# Fitting a minibinder to a putative pre-16S rRNA nuclease

How does a small protein hold a surface that mixes oily side chains with charges of both signs? Hydrophobic patches need covering, while nearby polar groups need partners or access to water. That is the problem posed by this largely helical site on a putative pre-16S rRNA nuclease from Eubacteriales.

The target sequence: MIMMSVDYGDVRTGVAFCDKSEVLASPYGVIHESYQPKLVQKLAKIAAEKGAQKIIVGLPVNMDGSYGFRCDACRELGKMLQETSGIEVDYQDERLTTVIAHDFLSANNVKGKKRKEKVDAVSAVLILQSYIDKNK

The starting 85-residue minibinder: QKEEYEEALKFLQAYAEGDDGTSVEFKLEGPDELIVSLYDKGKKVDSIKEKVKKFMKLMLKIFKFLGDDEEVEKIKEIIEEVLNQ

Co-folded model of the target and the binder:
Amino acid sequence: MIMMSVDYGDVRTGVAFCDKSEVLASPYGVIHESYQPKLVQKLAKIAAEKGAQKIIVGLPVNMDGSYGFRCDACRELGKMLQETSGIEVDYQDERLTTVIAHDFLSANNVKGKKRKEKVDAVSAVLILQSYIDKNK
Amino acid sequence: QKEEYEEALKFLQAYAEGDDGTSVEFKLEGPDELIVSLYDKGKKVDSIKEKVKKFMKLMLKIFKFLGDDEEVEKIKEIIEEVLNQ
Repeated sequence: MIMMSVDYGDVRTGVAFCDKSEVLASPYGVIHESYQPKLVQKLAKIAAEKGAQKIIVGLPVNMDGSYGFRCDACRELGKMLQETSGIEVDYQDERLTTVIAHDFLSANNVKGKKRKEKVDAVSAVLILQSYIDKNK
Repeated sequence: QKEEYEEALKFLQAYAEGDDGTSVEFKLEGPDELIVSLYDKGKKVDSIKEKVKKFMKLMLKIFKFLGDDEEVEKIKEIIEEVLNQ
């Protein structure tokens, strides 16, 4: 099934996709939008254009396994996405994605604004890949 | 082939070591199973198991998306060499 993943952020939201083989996630890009209802419209449009059959929203879990304060906002986004798109929404915790994005891709290796903006799309890739691997 | 994956993983391990008290450990189990373990302040907080070839393909996609600077290009070359074996 074609799936879309979302790493929801206040200003930037990362997006990734897999194809119907469900083997590897690929980065799509980053959406710059701070107004949640407008963000939902943009995401629903992208999901429809790409033929997504499920949307995976990342849940920001703290390193100790507790839920971060943004989990409620992410669940709200997922609810609006399902209502707006008609596409099934599910959730994936982000602990592994936090480490990989932070240690591989961010502070030690960020060379400029363009690369920092790309990290959000990579977070979405890792969210989707974790979901694919866990549900096989 | 196992030795080539182990060498690539050792390089990724060194690249992934953070200075904020978080780290990632890669351990190849058997011929093709990779365990990825997350540590926070020296304590293991999570782990996953994955096919090593699949993980390397994923890393290659990520590094290709990140760009072509010197550090990223070296890692891409190491991963490509392993995947072409």

All structures and binding outcomes here are computed predictions, with nothing measured. Each candidate makes changes to the current lead, initially the starting binder. Residues belong to the binder unless assigned to the target.

## 1. Candidate E50T

Is E50T predicted to leave the target bound more firmly than the starting design does?

Result: Yes, more firmly. On the third strand, Glu50 sits near target Asp133, another negative charge. Neutral threonine hydrogen bonds to it instead, probably replacing repulsion with attraction. This becomes the current lead.

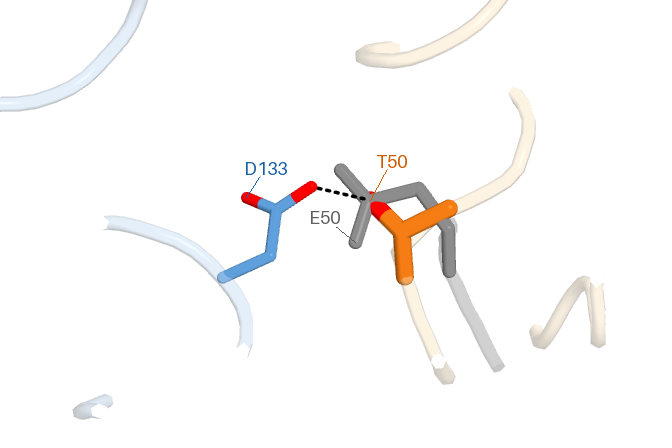
E50T beside target Asp133, with the old side chain gray, the new one orange and target residues blue. These views use one predicted model apiece and draw its polar contacts as dashes; the text counts only contacts that most of the models share.

## 2. Candidate K49R, L58R, I62L, E71K

Is this variant predicted to be a poorer binder than the current lead?

Result: Yes, far poorer, with no reliable placement on the target. In the lead's second helix, Leu58 touches target Leu24 and Gln129, while Ile62 meets target Val122, Val125 and Leu126. Arginine's charge may suit this oily surface badly, though the four changes cannot be separated.

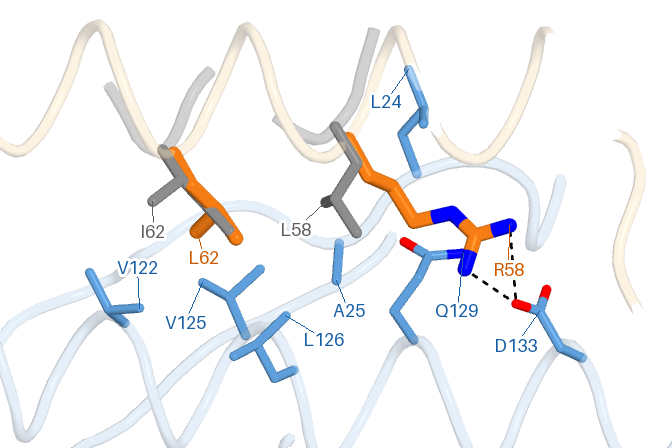
L58R and I62L near target Leu24, Val122, Val125 and Gln129.

## 3. Candidate A16M, E17Q, T50S, L66I

How would these changes alter predicted engagement with the target?

Result: They weaken it. Met16 reaches target Ile100 and Phe104, but Ser50 loses the hydrogen bond to target Asp133. Ile66 trades leucine's contacts with target Leu105 and Lys118 for Phe104 and Val119. The losses apparently outweigh the new packing.

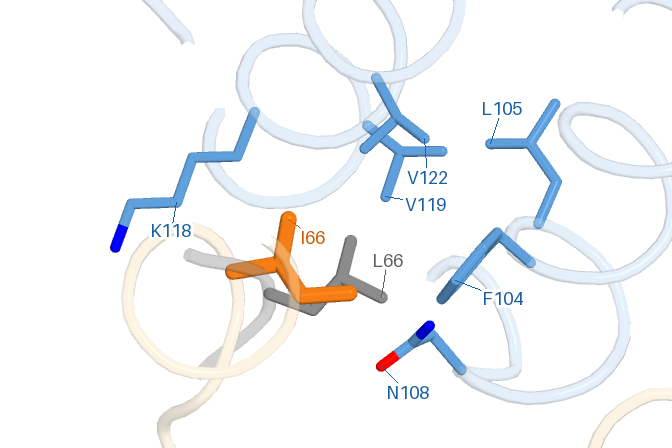
L66I among target Phe104, Leu105, Lys118 and Val119.

## 4. Candidate D40I, T50N, K54A, L58S

Is complex formation predicted to be favoured or disfavoured by this set?

Result: Strongly disfavoured, and no dependable complex emerges. The lead's Thr50 and Lys54 both pair with target Asp133. Altering both while shrinking Leu58 plausibly removes polar and hydrophobic support together.

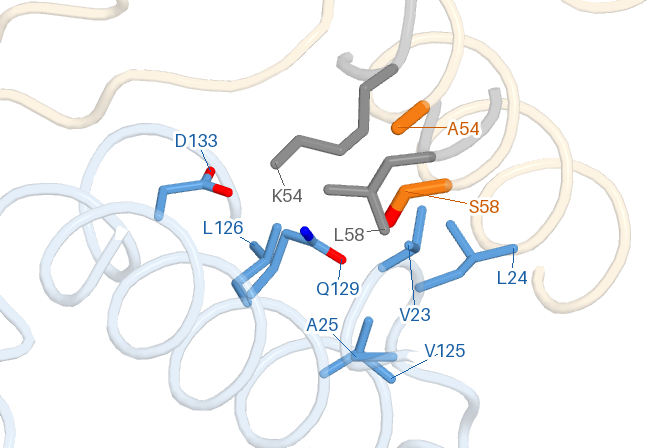
L58S and K54A near target Val23, Leu24 and Asp133.

## 5. Candidate T22D, K61E, F65H, D69S

Does this combination hold the target more firmly in the model?

Result: No, far less firmly, and its position is uncertain. In the lead, Thr22 touches target Val99, Lys61 hydrogen bonds to target Ser26, and Phe65 covers target Pro27, Ala121 and Val122. Aspartate and histidine may be too polar for those hydrophobic neighbours.

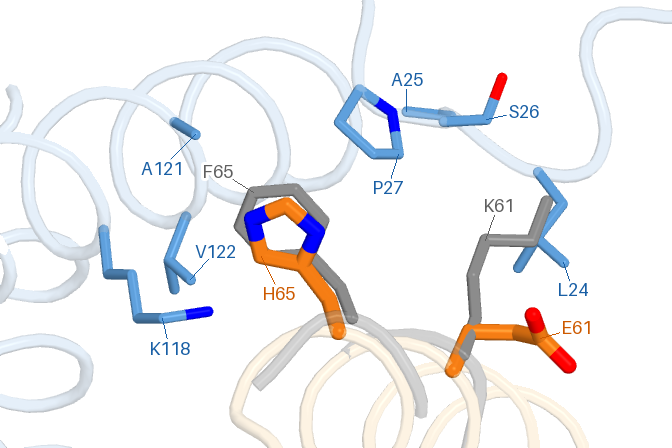
F65H and K61E beside target Ser26, Pro27 and Ala121.

## 6. Candidate Y15F, E17K, T50K, M59E

Is this variant expected to be a poorer binder?

Result: Yes, poorer. Lys50 forms a salt bridge with target Asp133, but Glu59 puts a charge against target Phe104, which may be costly. Residue 15, on the first helix, also switches from target Ala107 to Asp103.

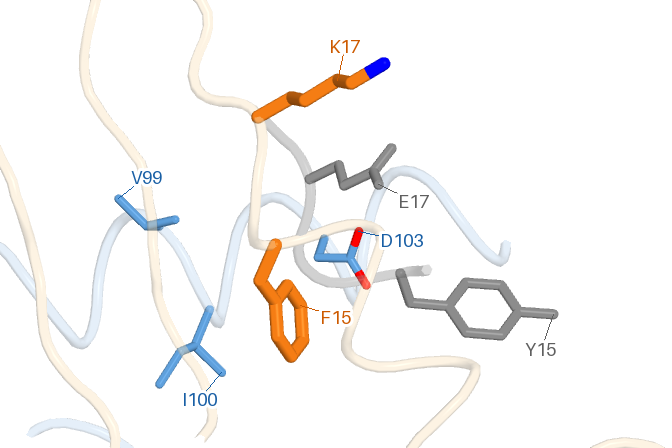
Y15F and E17K near target Ile100 and Asp103, with the old binder overlaid on the new pose.

## 7. Candidate D68F

How would D68F alter predicted engagement?

Result: It strengthens it. The loop residue Asp68 has no lasting partner, whereas phenylalanine rests against target Asn108 and Val110. The ring probably extends the buried surface at the interface's edge. This becomes the current lead.

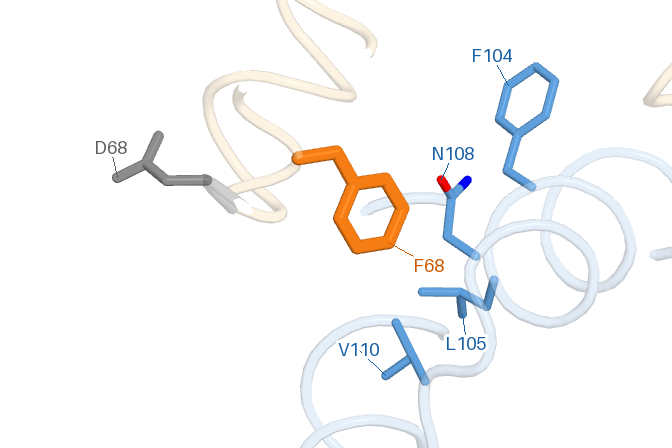
D68F beside target Asn108 and Val110.

## 8. Candidate A16F, V36I, K49P, F65Y

Does the model favour or disfavour complex formation with these changes?

Result: It favours it. In its loop, Ala16 only grazes target Asp103, while Phe16 lies against both that residue and target Phe104. Ile36 keeps contact with target Leu96, and Tyr65 retains the ring's packing while adding a backbone hydrogen bond to target Lys118. Extra coverage may offset the loss of Thr50's hydrogen bond. All four changes enter the current lead.

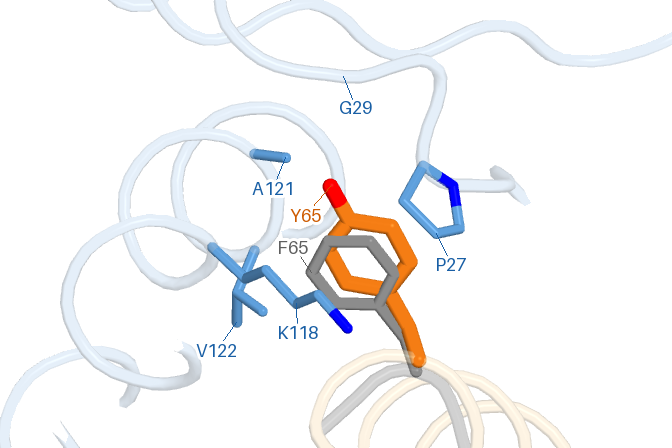
F65Y against target Pro27, Lys118 and Ala121.

## 9. Candidate E17I, D46E, S47E, K54E

Is the target predicted to be bound more firmly with this set?

Result: No, less firmly. Glu46 preserves aspartate's salt bridge to target Lys134, but Glu54 turns the bridge to target Asp133 into a meeting of like charges. That reversal is a plausible cause, although Phe16 also loses packing.

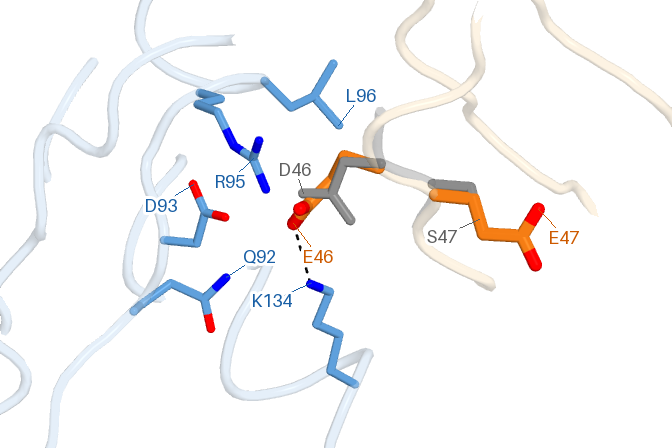
D46E and S47E near target Asp93, Leu96 and Lys134.

## 10. Candidate K61Q

Is the K61Q variant a poorer binder in the prediction?

Result: Yes, poorer. Lys61 hydrogen bonds to target Ser26 and touches target Pro27. Glutamine bonds to the backbone of target Ala25 instead and loses the proline contact. Contacts shift elsewhere too, so the cause is uncertain.

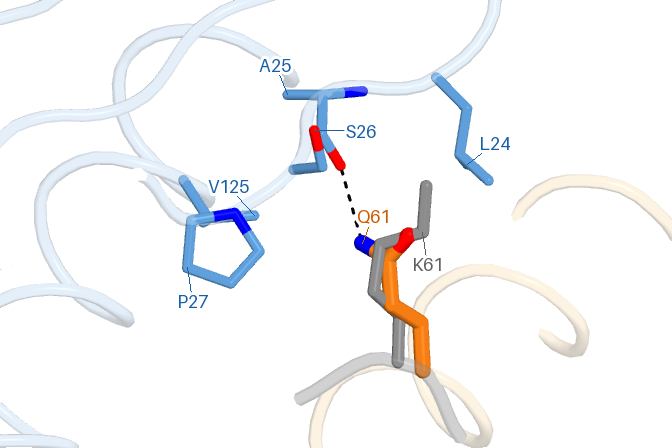
K61Q beside target Ala25, Ser26 and Pro27.

## 11. Candidate A8F, D40Y, I48V, K61Q

How would these changes affect modelled engagement?

Result: They strengthen it. On the strands, Tyr40 replaces an acid against target Met63, plausibly a better match, and Val48 keeps target Leu96 and Ser130 while exchanging Asp133 for Lys134. Phe8 has no lasting target contact. Gln61 now touches target Pro27, but since it loses on its own, the gain seems to need its companions. All four join the current lead.

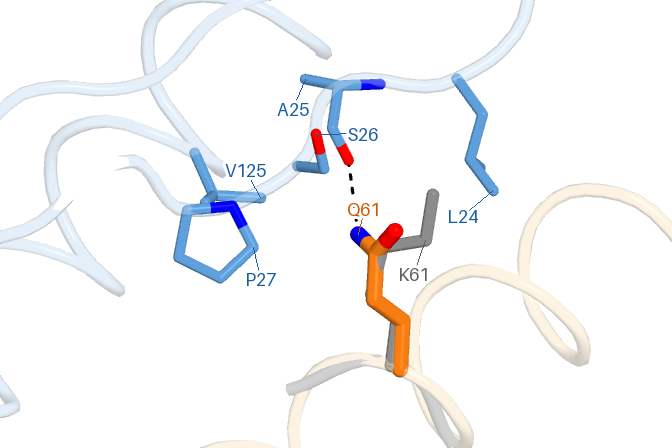
K61Q near target Ala25, Ser26, Pro27 and Val125.

## 12. Candidate Y15A, D46L, V48A, G67S

Is predicted complex formation favoured or disfavoured here?

Result: Strongly disfavoured. Ala15 no longer reaches target Ala107, Leu46 gives up the salt bridge to target Lys134, and Ala48 only brushes target Leu96. Two smaller side chains and a lost charge probably loosen separate parts of the interface.

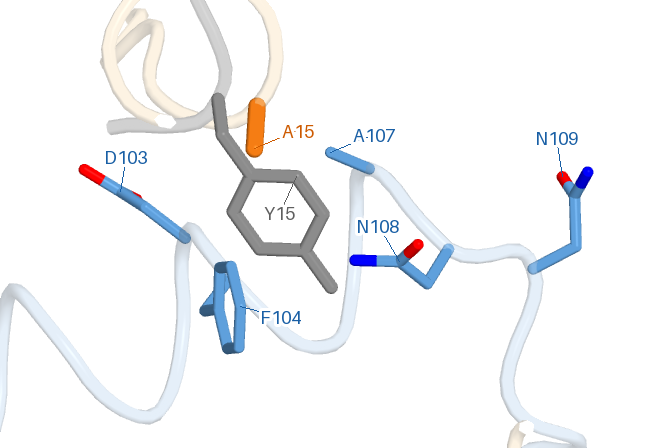
Y15A near target Phe104 and Ala107.

## 13. Candidate Y15F, T50V, L58M, L66T

Does this combination leave the target more firmly bound in the model?

Result: No, far less firmly. Phe15 keeps tyrosine's contacts, but Val50 cannot hydrogen bond to target Asp133, and Met58 leaves target Leu24 for Leu126. Thr66 loses leucine's close packing with target Phe104, Lys118 and Val122, perhaps being too short and polar.

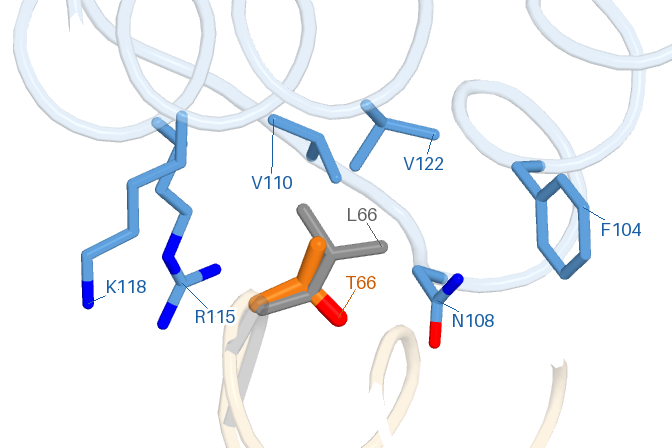
L66T among target Phe104, Lys118 and Val122.

## 14. Candidate Y15S, T22W, K54W, L58V

Is this variant predicted to bind more poorly?

Result: Yes, much more poorly, without a trustworthy binding position. Tryptophan cannot reproduce Lys54's salt bridge and may crowd the space Thr22 occupies beside target Met63 and Val99. Residues 15 and 58 also shrink, so blame cannot be assigned.

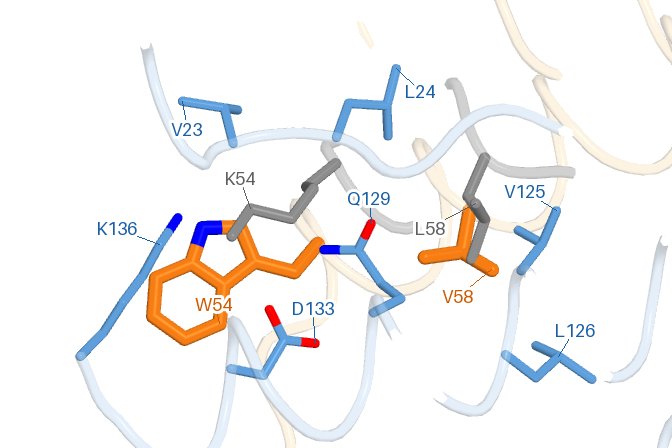
L58V and K54W near target Leu24, Gln129 and Asp133.

## 15. Candidate I36T, S47D, K54R, Y65R

What would these changes do to predicted engagement?

Result: They weaken it greatly. Arg54 keeps the bridge to target Asp133 but approaches the positive target Lys136. Arg65 retains only target Pro27, losing Lys118, Ala121 and Val122, which suggests that a flexible charged chain replaces the ring poorly.

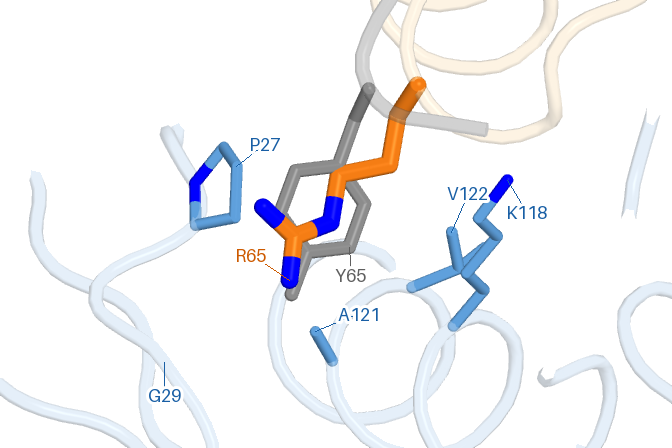
Y65R near target Pro27, Lys118, Ala121 and Val122.

## 16. Candidate G21E, K27S, S37A, I75V

Is complex formation expected to be favoured or disfavoured by this set?

Result: Favoured. Only residue 37 even grazes the target, so direct contacts do not explain the gain. The effect may be indirect: Tyr40 adds contact with target Asp64, Phe68 with target Ala107, and Gly67 makes a backbone hydrogen bond to target Lys113. This becomes the current lead.

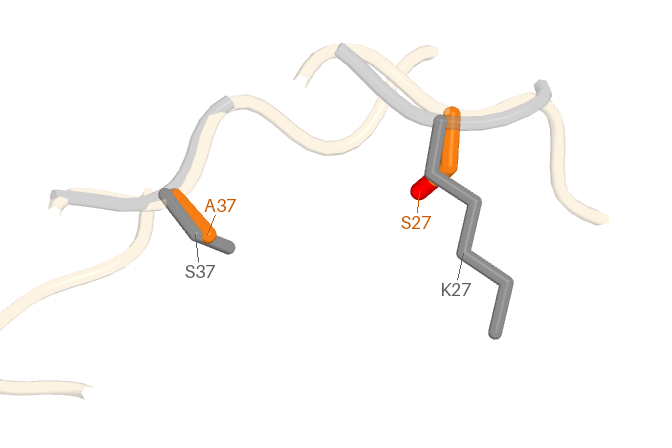
S37A and K27S, with no target residue near enough to draw.

## 17. Candidate F16Y, V24A, L38S, T50S

Is the target held more firmly by this variant in the prediction?

Result: No, far less firmly. The binder shifts, and all four positions lose steady contact. In the lead, strand residues Val24 and Leu38 cover target Leu96 and Val99, so shortening both may undermine the sheet's hydrophobic footing.

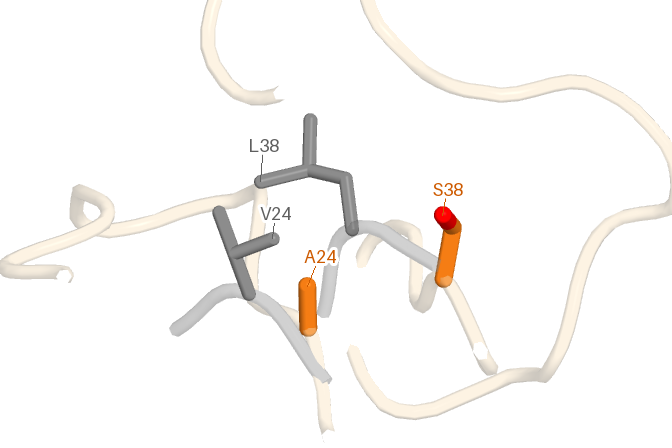
L38S and V24A, with the old binder overlaid on the new pose and no target residue within drawing range.

## 18. Candidate S47E, L58S, Y65G, E70W

Is this variant a poorer binder in the model?

Result: Yes, far poorer. Ser58 hydrogen bonds to target Gln129 but loses target Leu24, and Gly65 gives up all of tyrosine's contacts. Glycine may also destabilise the helix, while Trp70 finds no lasting partner to compensate.

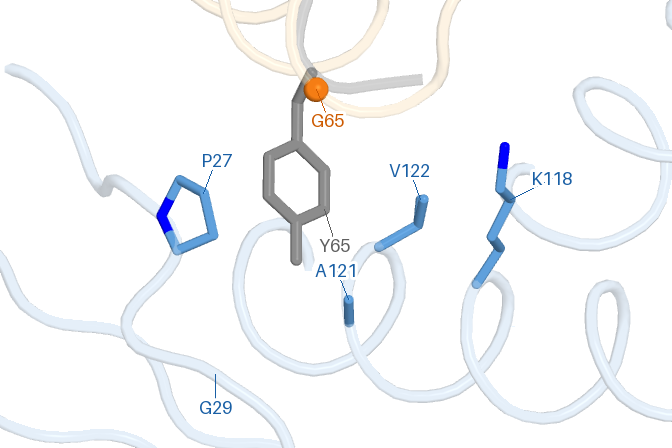
Y65G near target Pro27, Lys118, Ala121 and Val122.

## What this target wants from a binder

Candidate 16 is the best overall and also carries the changes from candidates 1, 7, 8 and 11. It is predicted to bind far better than the start, with a confidently modelled interface.

Its sequence: QKEEYEEFLKFLQAYFEGDDETSVEFSLEGPDELIIALYYKGKKVDSVPTKVKKFMKLMLQIFKYLGFDEEVEKVKEIIEEVLNQ

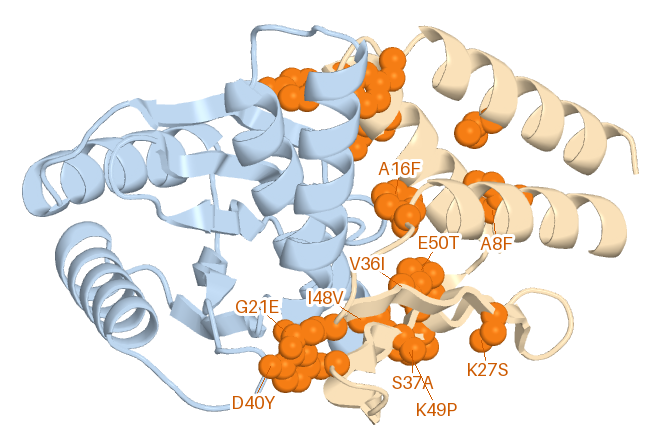
The final complex, with the target pale blue, the binder pale orange and side chains that differ from the start shown as orange spheres.

The predictions favour broad hydrophobic coverage, although most positions are tested only in combination. Tyr15, Phe16, Met59, Ile62, Phe63 and Leu66 surround target Phe104. On the sheet, Val24, Ile36, Leu38 and Val48 cover target Leu96, and Tyr40 meets target Met63. The second helix does best with leucine at 58 against target Leu24 and an aromatic ring at 65 over target Pro27 and Ala121. Phenylalanine at 68 extends the interface to target Asn108.

Around that packing, the predictions favour matched polar partners: neutral Thr50 and positive Lys54 for target Asp133, and negative Asp46 for target Lys134. They argue against acids facing target Asp133, charges on the hydrophobic patches, and small or polar replacements for the side chains that cover those patches.